Reading a Nanobody Interface on the Carboxysome Shell Protein CcmK

The surface covered by this binder combines helix and strand. Small nonpolar side chains make up much of it, with polar and charged ones close by. It belongs to CcmK from Cyanophyceae, a protein of the shell that encloses the carboxysome, and the binder is a nanobody of 118 residues. Every structure and every binding effect described here was computed by a structure prediction model, the effects from its scoring of the interface; nothing was measured.

Target, CcmK: MTIAIGMVQVKGYPSALQVADGMVKAAQVTVVSCESIGAAYWTVVIRGDVAEVNAAVAAGIDAVRSVHGGEVVSHQIIARPEGNLEPVLPINPDAAARLDDYLL
Binder, starting nanobody: QVQLQESGGGLVQPGGSLRLSCAASGSTFSIDLMGWYRQVPGKERELVATINTDGDAAFADSARGRFTISRGNAKNTVYLQMNNLKPEDTAVYYCWSLESGYGSPQTWGQGTQVTVSS

This is the structural model for those sequences.
């Protein structure tokens, strides 16, 4: 059983909320983080079966692109992550003051 | 730029089957995901199915168990096999792709009409 990781980076917090909402409505995934890096860019991180993560990433990107001014910066899917990545997800060194509990 | 060429739509009776196909060309980056959306006039576009390069597939609840999706040998062609079609499946079906590059480029086909009626 594969537990995949999906990430979508967008400009602005309202777009991040749209991504998260679109993802969870479209697929059986868990949002494990929604945090900013720097001033403007927000990353939504999900976990679930690889097929569900794929669908969620697609739906999340589509959701934000239907919003006026919505902008997708990037996405990443780790279909078959090695080892236990949970202690390091979704952390960025700039946000290193918090490795928050993302157990959703 | 990715270009998507769709085929296989048409008119079919309830309970019938259709197979849609979509070929992608001109990609700059690897195509992470391909799949199908559909749109009924007056409604929002709905994700029907996705598939990645490894063959991992997902379906909307309305399609689960009736539709299958596969990806061709070069992984830039996808097929949607639609079985046990219902009038509710009537829509324009759009092939869709997502590239891995910056900005997560996505491309839509021009659509193919599927009509299920007696």
């Amino acid at each position: 059983m594969t537990i995949a990781i999906g990430m979508v980076q967008v400009k602005g917090y309202p777009s991040a909320l749209q991504v998260a909402d679109g993802m969870v409505k479209a697929a059986q995934v868990t949002v494990v983080s929604c945090e900013s890096i720097g001033a403007a860019y927000w990353t939504v991180v999900i976990r679930g079966d690889v097929a569900e993560v794929n669908a969620a990433v697609a739906a999340g990107i589509d959701a934000v692109r239907s919003v006026h001014g919505g902008e997708v910066v990037s996405h990443q899917i780790i279909a078959r992550p090695e080892g236990n990545l949970e202690p390091v997800l979704p952390i960025n060194p700039d946000a290193a003051a918090r490795l928050d509990d993302y157990l959703l | 730029q990715v270009q998507l060429q769709e085929s296989g739509g048409g008119l079919v009776q309830p309970g019938g089957s259709l197979r849609l196909s979509c070929a992608a060309s001109g990609s700059t980056f690897s195509i992470d995901l391909m799949g199908w959306y559909r749109q009924v006039p007056g409604k929002e576009r709905e994700l029907v199915a996705t598939i990645n390069t490894d063959g991992d597939a997902a379906f909307a609840d309305s399609a689960r168990g009736r539709f299958t999706i596969s990806r061709g040998n070069a992984k830039n062609t996808v097929y949607l096999q639609m079985n046990n079609l219902k009038p509710e499946d009537t829509a324009v079906y759009y092939c869709w792709s997502l590239e891995s590059g910056y900005g997560s480029p996505q491309t839509w086909g021009q659509g193919t009409q599927v009509t299920v009626s007696s």

Residues are numbered sequentially along each chain, so binder numbers may differ from standard antibody schemes. On the target, the helical part of the site includes Val50, Ala51, Asn54, Ala55, Ala58, Ile61, Asp62 and Arg65, and the strands supply Val73, His75 and Ile77. In the starting model, CDR1 and CDR2 of the binder lie mostly over the alanine-rich helix, with Asp54 and Asp56 forming salt bridges to target Arg80. CDR3 reaches Ala58, Ile61, Arg65, Val73 and His75. Framework residues Tyr37 and Leu47 add packing on Asp62 and Ala55.

Each variant below is built on the working design, meaning the best one so far, and is compared with it. The starting nanobody is the first working design.

1. The first variant carries p.Asp32Glu in CDR1. Asp32 hydrogen-bonds to target His75. According to the prediction, the variant binds the target better than the working design, and it becomes the new working design. Glu32 keeps the hydrogen bond to His75. Nearby, Tyr37 gains a hydrogen bond to the backbone of Ala58 and Thr50 packs on Ala55, while Leu33 loses its contact with Ile77 and Asn52 its packing on Asn54. The charge is unchanged, so the gain may come from the longer side chain and these small rearrangements.

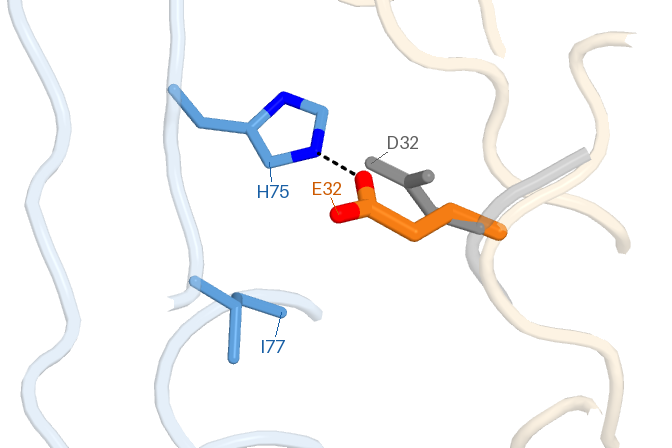
Close-up of p.Asp32Glu, with the old side chain in gray, the new one in orange, and target residues His75 and Ile77 in blue. Dashes in these pictures mark polar contacts in a single prediction; the text counts only contacts that most of the models share.

2. The next swap is p.Ala58Phe in CDR2, where the binder's Ala58 packs on target Ala51. Predicted affinity for the target following p.Ala58Phe, with the working design as reference, decreases greatly, and the swap is dropped. The model settles on no reliable placement for Phe58, so its contacts cannot be read. A likely reason is size: a large aromatic ring replaces a methyl group at a close contact.

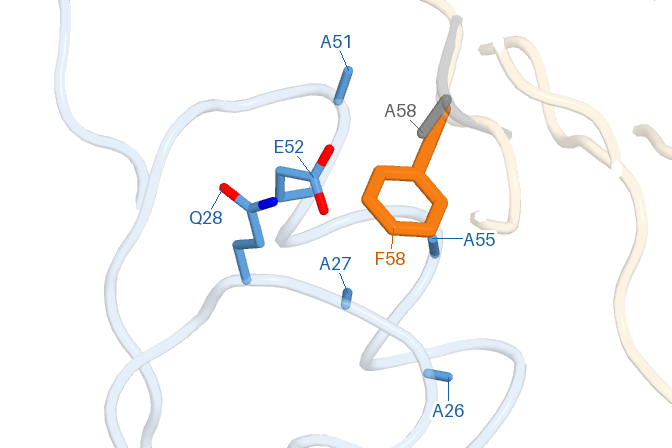
Close-up of p.Ala58Phe laid onto the earlier design's pose, near target residues Ala51, Glu52 and Ala55.

3. In CDR3, p.Gln106Lys replaces a neutral polar side chain that only grazes target Ile61 and Asp62 in the working design. Comment attached to p.Gln106Lys: it seems, by prediction, to hurt binding badly. The working design stays as it was. Lys106 has no dependable modelled position. Its positive charge may be unwelcome near target Arg65, although Asp62 is also close, so this explanation is tentative.

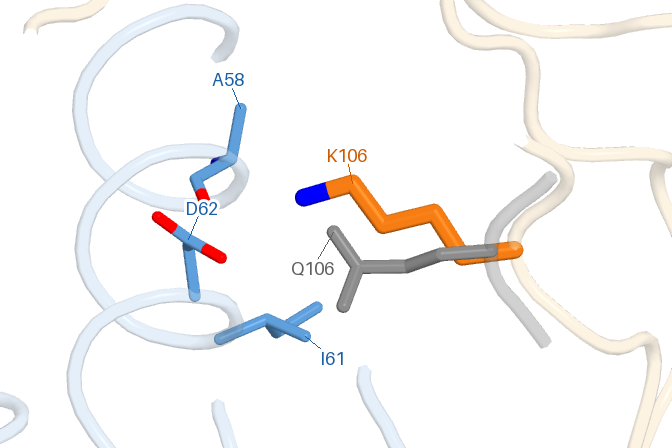
Close-up of p.Gln106Lys laid onto the earlier design's pose, near target residues Ala58, Ile61 and Asp62.

4. The variant p.Glu32Phe returns to CDR1, where Glu32 hydrogen-bonds to target His75. Predicted scoring of p.Glu32Phe against the target places it far below the working design, which is kept. Phe32 packs on Ile77 instead, and the hydrogen bond to His75 is gone. The nonpolar contact probably does not repay the loss of the polar one.

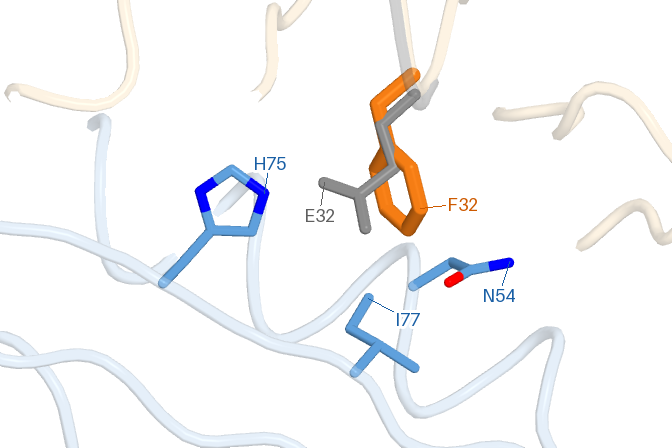
Close-up of p.Glu32Phe, with target residues Asn54, His75 and Ile77.

5. Two neighboring CDR3 swaps come together: p.Tyr102Arg and p.Gly103Tyr. Tyr102 makes only slight contact with target Val73, whereas Gly103 forms a backbone-to-backbone hydrogen bond with it. Variant p.Tyr102Arg with p.Gly103Tyr -> predicted affinity loss, and the pair is not carried forward. Neither new residue holds a steady contact with the target, and the adjacent Ser104 also loses its hydrogen bonds and packing at His75. The lost polar contacts probably matter, but the pair does not show which swap is responsible.

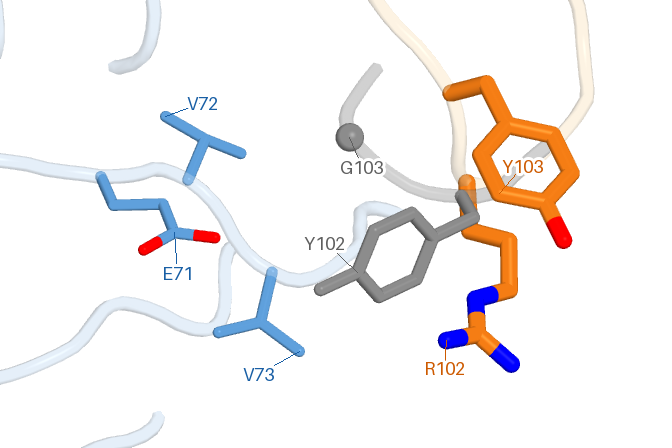
Close-up of p.Tyr102Arg and p.Gly103Tyr, with target residues Glu71, Val72 and Val73.

6. Another CDR3 pair is p.Ser100Lys with p.Tyr102Pro. In the working design, Ser100 lightly touches target His75 and Tyr102 lightly touches Val73. Together the two swaps, when compared with the working design, produce tighter predicted binding, and both are carried forward. Lys100 and Pro102 touch the same two target residues as lightly as their predecessors did. The contacts therefore do not explain the gain, nor can it be assigned to either swap alone.

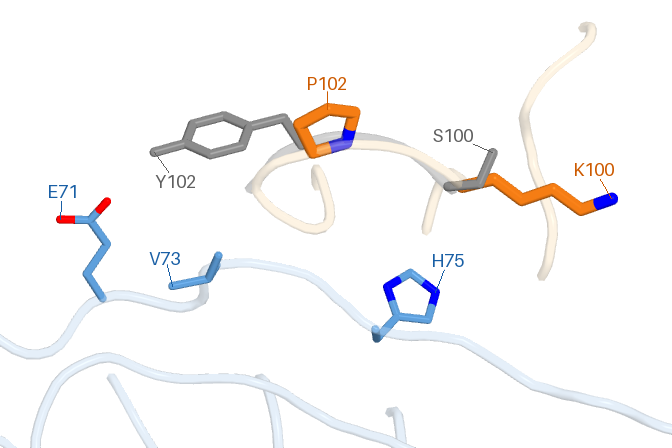
Close-up of p.Ser100Lys and p.Tyr102Pro, with target residues Glu71, Val73 and His75.

7. This variant joins p.Asp56Glu in CDR2 to p.Lys100Leu in CDR3. Asp56 packs on target Val50 and Ala51 and forms a salt bridge with Arg80; Lys100 has only a marginal contact with His75. According to the prediction, the variant binds the target much worse than the working design, so neither swap is kept. The model is unsure where both new side chains lie. Glutamate preserves the negative charge but is longer, which may disturb the packing; still, the effect of the lysine's removal cannot be separated from it.

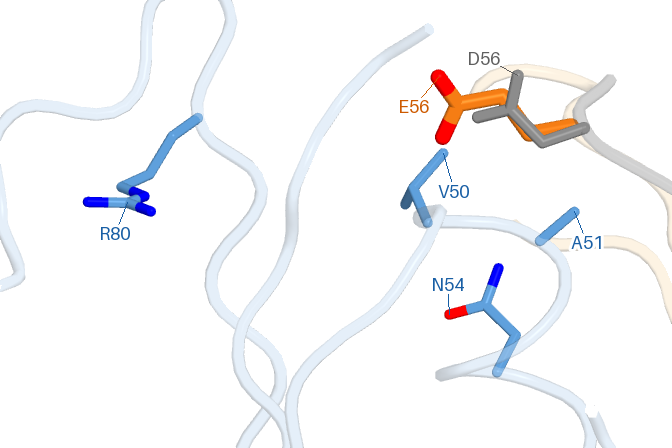
Close-up of p.Asp56Glu, with target residues Val50, Ala51, Asn54 and Arg80.

8. Next comes p.Leu33Pro in CDR1. Leu33 packs on target Asn54. Predicted affinity following p.Leu33Pro, with the working design as reference, decreases sharply, and Leu33 is retained. No trustworthy contacts emerge for Pro33. Proline restricts the backbone and has a smaller side chain than leucine, either of which could upset this part of the loop.

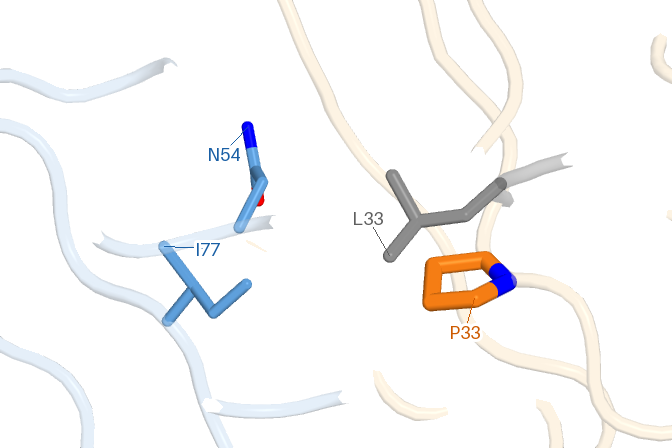
Close-up of p.Leu33Pro, with target residues Asn54 and Ile77.

9. Here p.Leu33Ile is combined with p.Ser104Ala in CDR3. Leu33 packs on target Asn54, while Ser104 packs on His75 and hydrogen-bonds to both its side chain and its backbone. Comment attached to p.Leu33Ile with p.Ser104Ala: the pair seems, by prediction, to hurt binding severely. The working design is unchanged. Ile33 still packs on Asn54. Ala104 packs on Ile61 and His75 and gains a backbone hydrogen bond to Arg65, but the side-chain hydrogen bonds to His75 are lost. That loss is a plausible cause, though the isoleucine may also contribute.

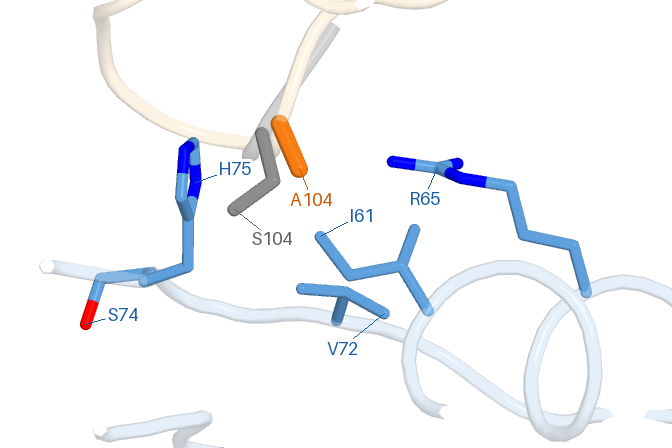
Close-up of p.Ser104Ala, with target residues Ile61, Arg65, Val72, Ser74 and His75.

10. The swap p.Glu32Leu again tests CDR1. In the current working design, Glu32 hydrogen-bonds to target His75 and also packs on Ile77. Predicted scoring of p.Glu32Leu against the target places it far below the working design, and Glu32 stays. Leu32 receives no firm position in the model. Leucine cannot supply the side-chain hydrogen bond to His75, which is probably part of the problem.

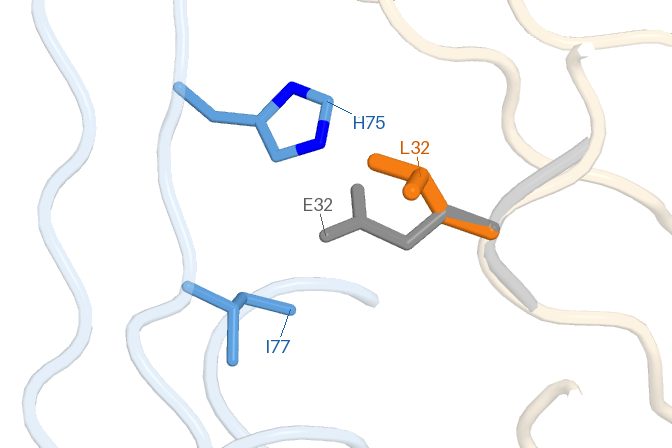
Close-up of p.Glu32Leu laid onto the earlier design's pose, near target residues His75 and Ile77.

11. In CDR2, p.Asp54Glu lengthens an acidic side chain that forms a salt bridge with target Arg80. Variant p.Asp54Glu -> predicted affinity parity, with no clear difference, so the working design keeps Asp54. Glu54 makes no lasting contact with the target. Since the salt bridge disappears without a clear penalty, it probably adds little to the predicted binding.

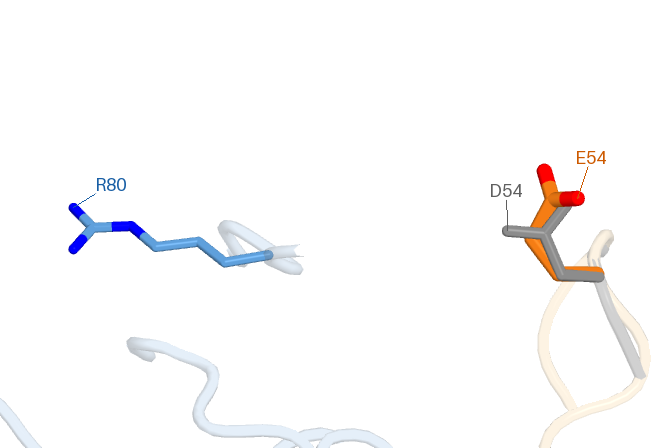
Close-up of p.Asp54Glu, with target residue Arg80.

12. The variant p.Ser104Asp changes the CDR3 serine that packs on target His75 and hydrogen-bonds to its side chain and backbone. In the binder, p.Ser104Asp, when compared with the working design, produces looser predicted binding, and the serine is kept. Asp104 only skims Ile61 and Val72, while neighboring Pro105 begins to pack on His75. The larger, charged side chain seems unable to replace the serine's hydrogen bonds.

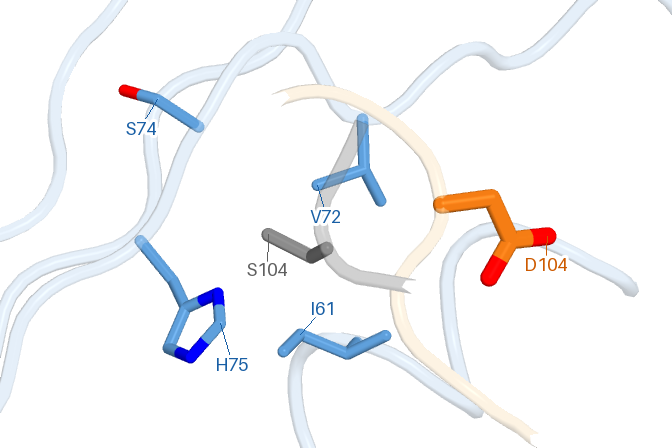
Close-up of p.Ser104Asp, with target residues Ile61, Val72, Ser74 and His75.

13. Two swaps on different loops follow: p.Glu32Phe in CDR1 and p.Ala57Leu in CDR2. Glu32 hydrogen-bonds to target His75 and packs on Ile77; Ala57 just reaches Ala51. According to the prediction, the variant binds the target far worse than the working design, and neither swap is adopted. Neither new side chain is placed with confidence. Losing the polar group at position 32 is a likely contributor, but the effect of Leu57 remains unknown.

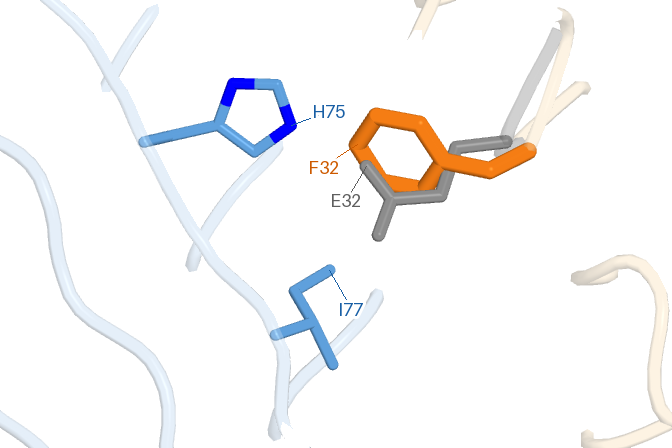
Close-up of p.Glu32Phe laid onto the earlier design's pose, near target residues His75 and Ile77.

14. The variant p.Gln106Phe revisits CDR3, where Gln106 now packs on target Ile61. Predicted affinity following p.Gln106Phe, with the working design as reference, increases, and Phe106 joins the working design. Phe106 packs on Ala58, Ile61, Asp62 and Arg65. Around it, Tyr37 exchanges its hydrogen bond to the Ala58 backbone for one to Asp62, Arg45 hydrogen-bonds to Ser66 and no longer crowds the like-charged Arg65, and Thr50 packs on Asn54. The broad nonpolar ring probably helps by covering more of the helix.

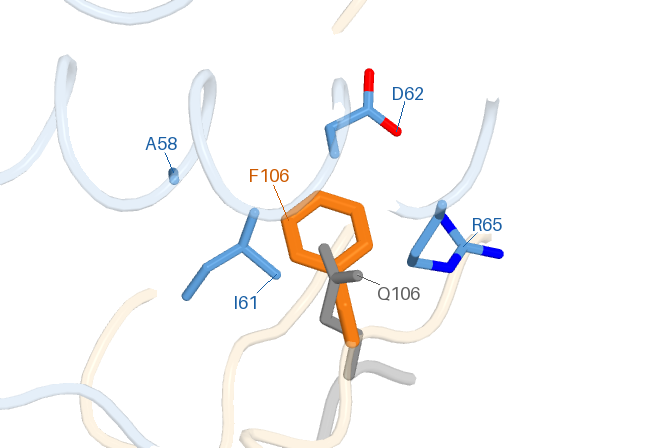
Close-up of p.Gln106Phe, with target residues Ala58, Ile61, Asp62 and Arg65.

15. At binder position 58, p.Ala58Leu enlarges the CDR2 alanine that packs on target Ala51. Comment attached to p.Ala58Leu: it seems, by prediction, to hurt binding strongly. The alanine remains. The model gives Leu58 no clear placement. As the side chain is again larger, limited room beside Ala51 is a reasonable inference.

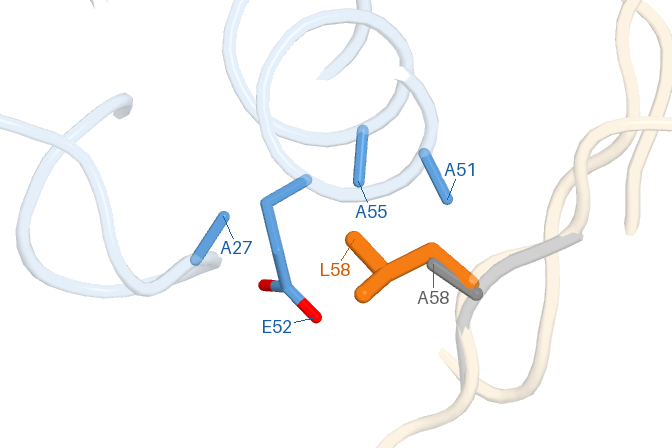
Close-up of p.Ala58Leu laid onto the earlier design's pose, near target residues Ala51, Glu52 and Ala55.

16. The CDR2 swap p.Asn52Leu replaces a polar side chain that brushes target Val50 and Asn54. Predicted scoring of p.Asn52Leu against the target places it far below the working design, which keeps Asn52. The pose of Leu52 is too uncertain to interpret. Loss of polarity near Asn54 may play a part, but such light contacts do not account for so large an effect.

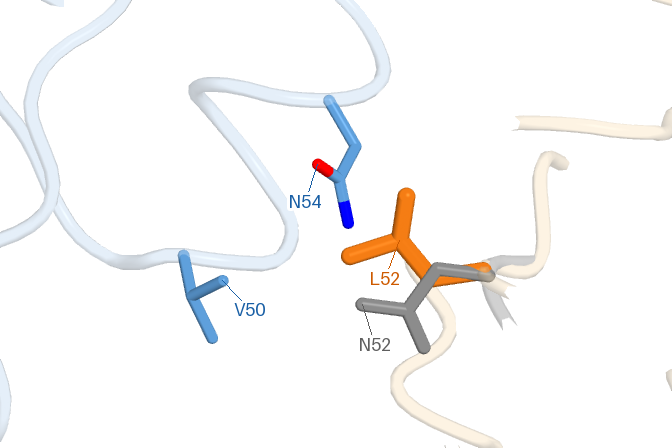
Close-up of p.Asn52Leu laid onto the earlier design's pose, near target residues Val50 and Asn54.

17. In CDR1, p.Leu33Tyr replaces the leucine that packs on target Asn54. Variant p.Leu33Tyr -> large predicted affinity loss, and the working design again keeps Leu33. No settled position is found for Tyr33. Tyrosine is bulkier and carries a hydroxyl group, so it may not fit where leucine does.

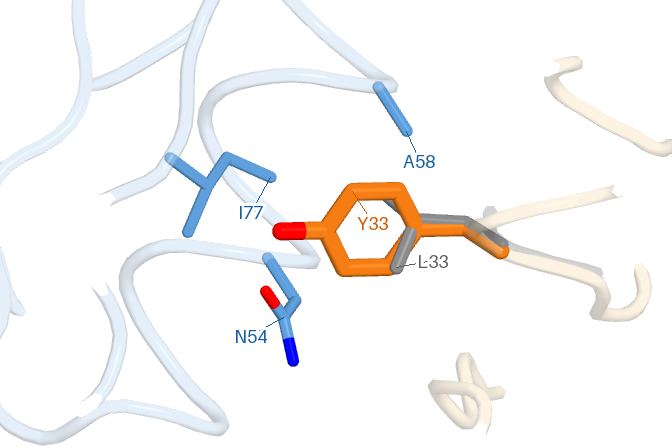
Close-up of p.Leu33Tyr laid onto the earlier design's pose, near target residues Asn54, Ala58 and Ile77.

18. The variant p.Thr50Leu alters a CDR2 threonine that packs on target Asn54 and Ala55. In the binder, p.Thr50Leu, when compared with the working design, produces much looser predicted binding, so Thr50 is retained. Contacts for Leu50 cannot be assigned reliably. Leucine lacks threonine's hydroxyl group and is larger, which may suit this mixed polar and nonpolar spot poorly.

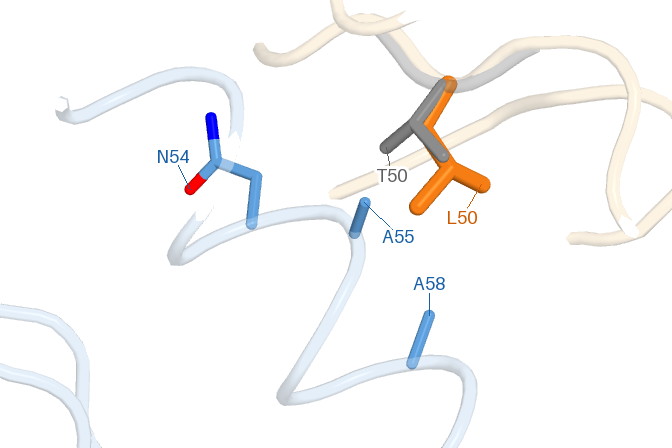
Close-up of p.Thr50Leu laid onto the earlier design's pose, near target residues Asn54, Ala55 and Ala58.

19. The same threonine, still packed on target Asn54 and Ala55, is changed by p.Thr50Ile. According to the prediction, the variant binds the target far worse than the working design, and Thr50 stays. Ile50 also lacks a dependable pose. Isoleucine shares threonine's branched shape but not its hydroxyl group, so lost polarity is one possible reason, with added size another.

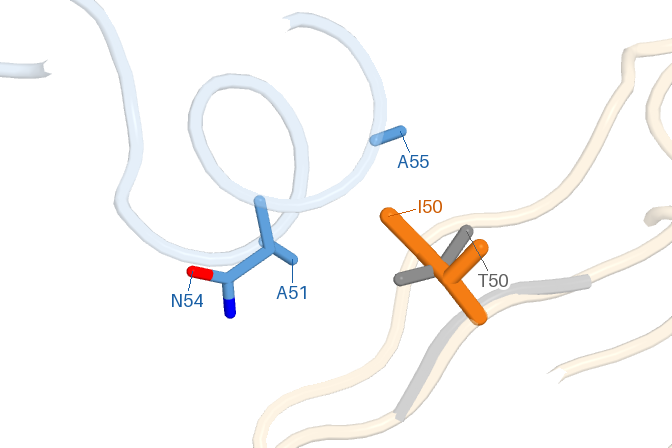
Close-up of p.Thr50Ile laid onto the earlier design's pose, near target residues Ala51, Asn54 and Ala55.

The overall best is therefore the working design from variant 14. It carries p.Asp32Glu, p.Ser100Lys, p.Tyr102Pro and p.Gln106Phe, and its predicted binding is far better than that of the starting nanobody.

Binder, best design: QVQLQESGGGLVQPGGSLRLSCAASGSTFSIELMGWYRQVPGKERELVATINTDGDAAFADSARGRFTISRGNAKNTVYLQMNNLKPEDTAVYYCWSLEKGPGSPFTWGQGTQVTVSS

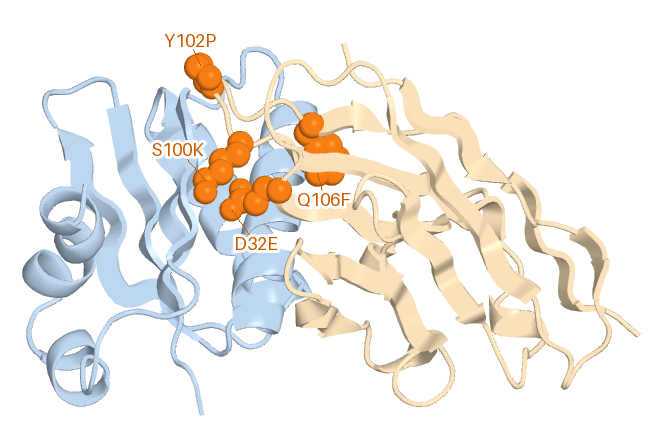
The whole final complex, with the target in pale blue, the binder in pale orange, and the side chains that differ from the start as orange spheres.

What this target wants from a binder, as far as the predictions show, is close packing on its helix and well-placed polar contacts at its strand. Over Ala51, Asn54 and Ala55, they favor compact side chains: alanine at binder position 58 and threonine at 50, with leucine at 33. Larger replacements at 58 and nonpolar ones at 50 fare badly, as does leucine in place of Asn52.

At target His75, the predictions favor glutamate at binder position 32 and serine at 104, both able to hydrogen-bond through their side chains. Phenylalanine and leucine fail at 32, although one phenylalanine variant also carries a second swap. Aspartate at 104 is worse, and alanine there fails only in company with p.Leu33Ile.

Around Ala58, Ile61, Asp62 and Arg65, a broad aromatic side chain at position 106 is favored and lysine is not. Lys100 and Pro102 are favored as a pair, for reasons the contacts leave open. Gly103 is best left alone, since its only replacement came with another swap and predicted weaker binding. The same caution applies to Asp56, whereas Asp54 tolerates glutamate. A salt bridge to Arg80 from position 54 thus looks less valuable than a good fit against the helix and His75.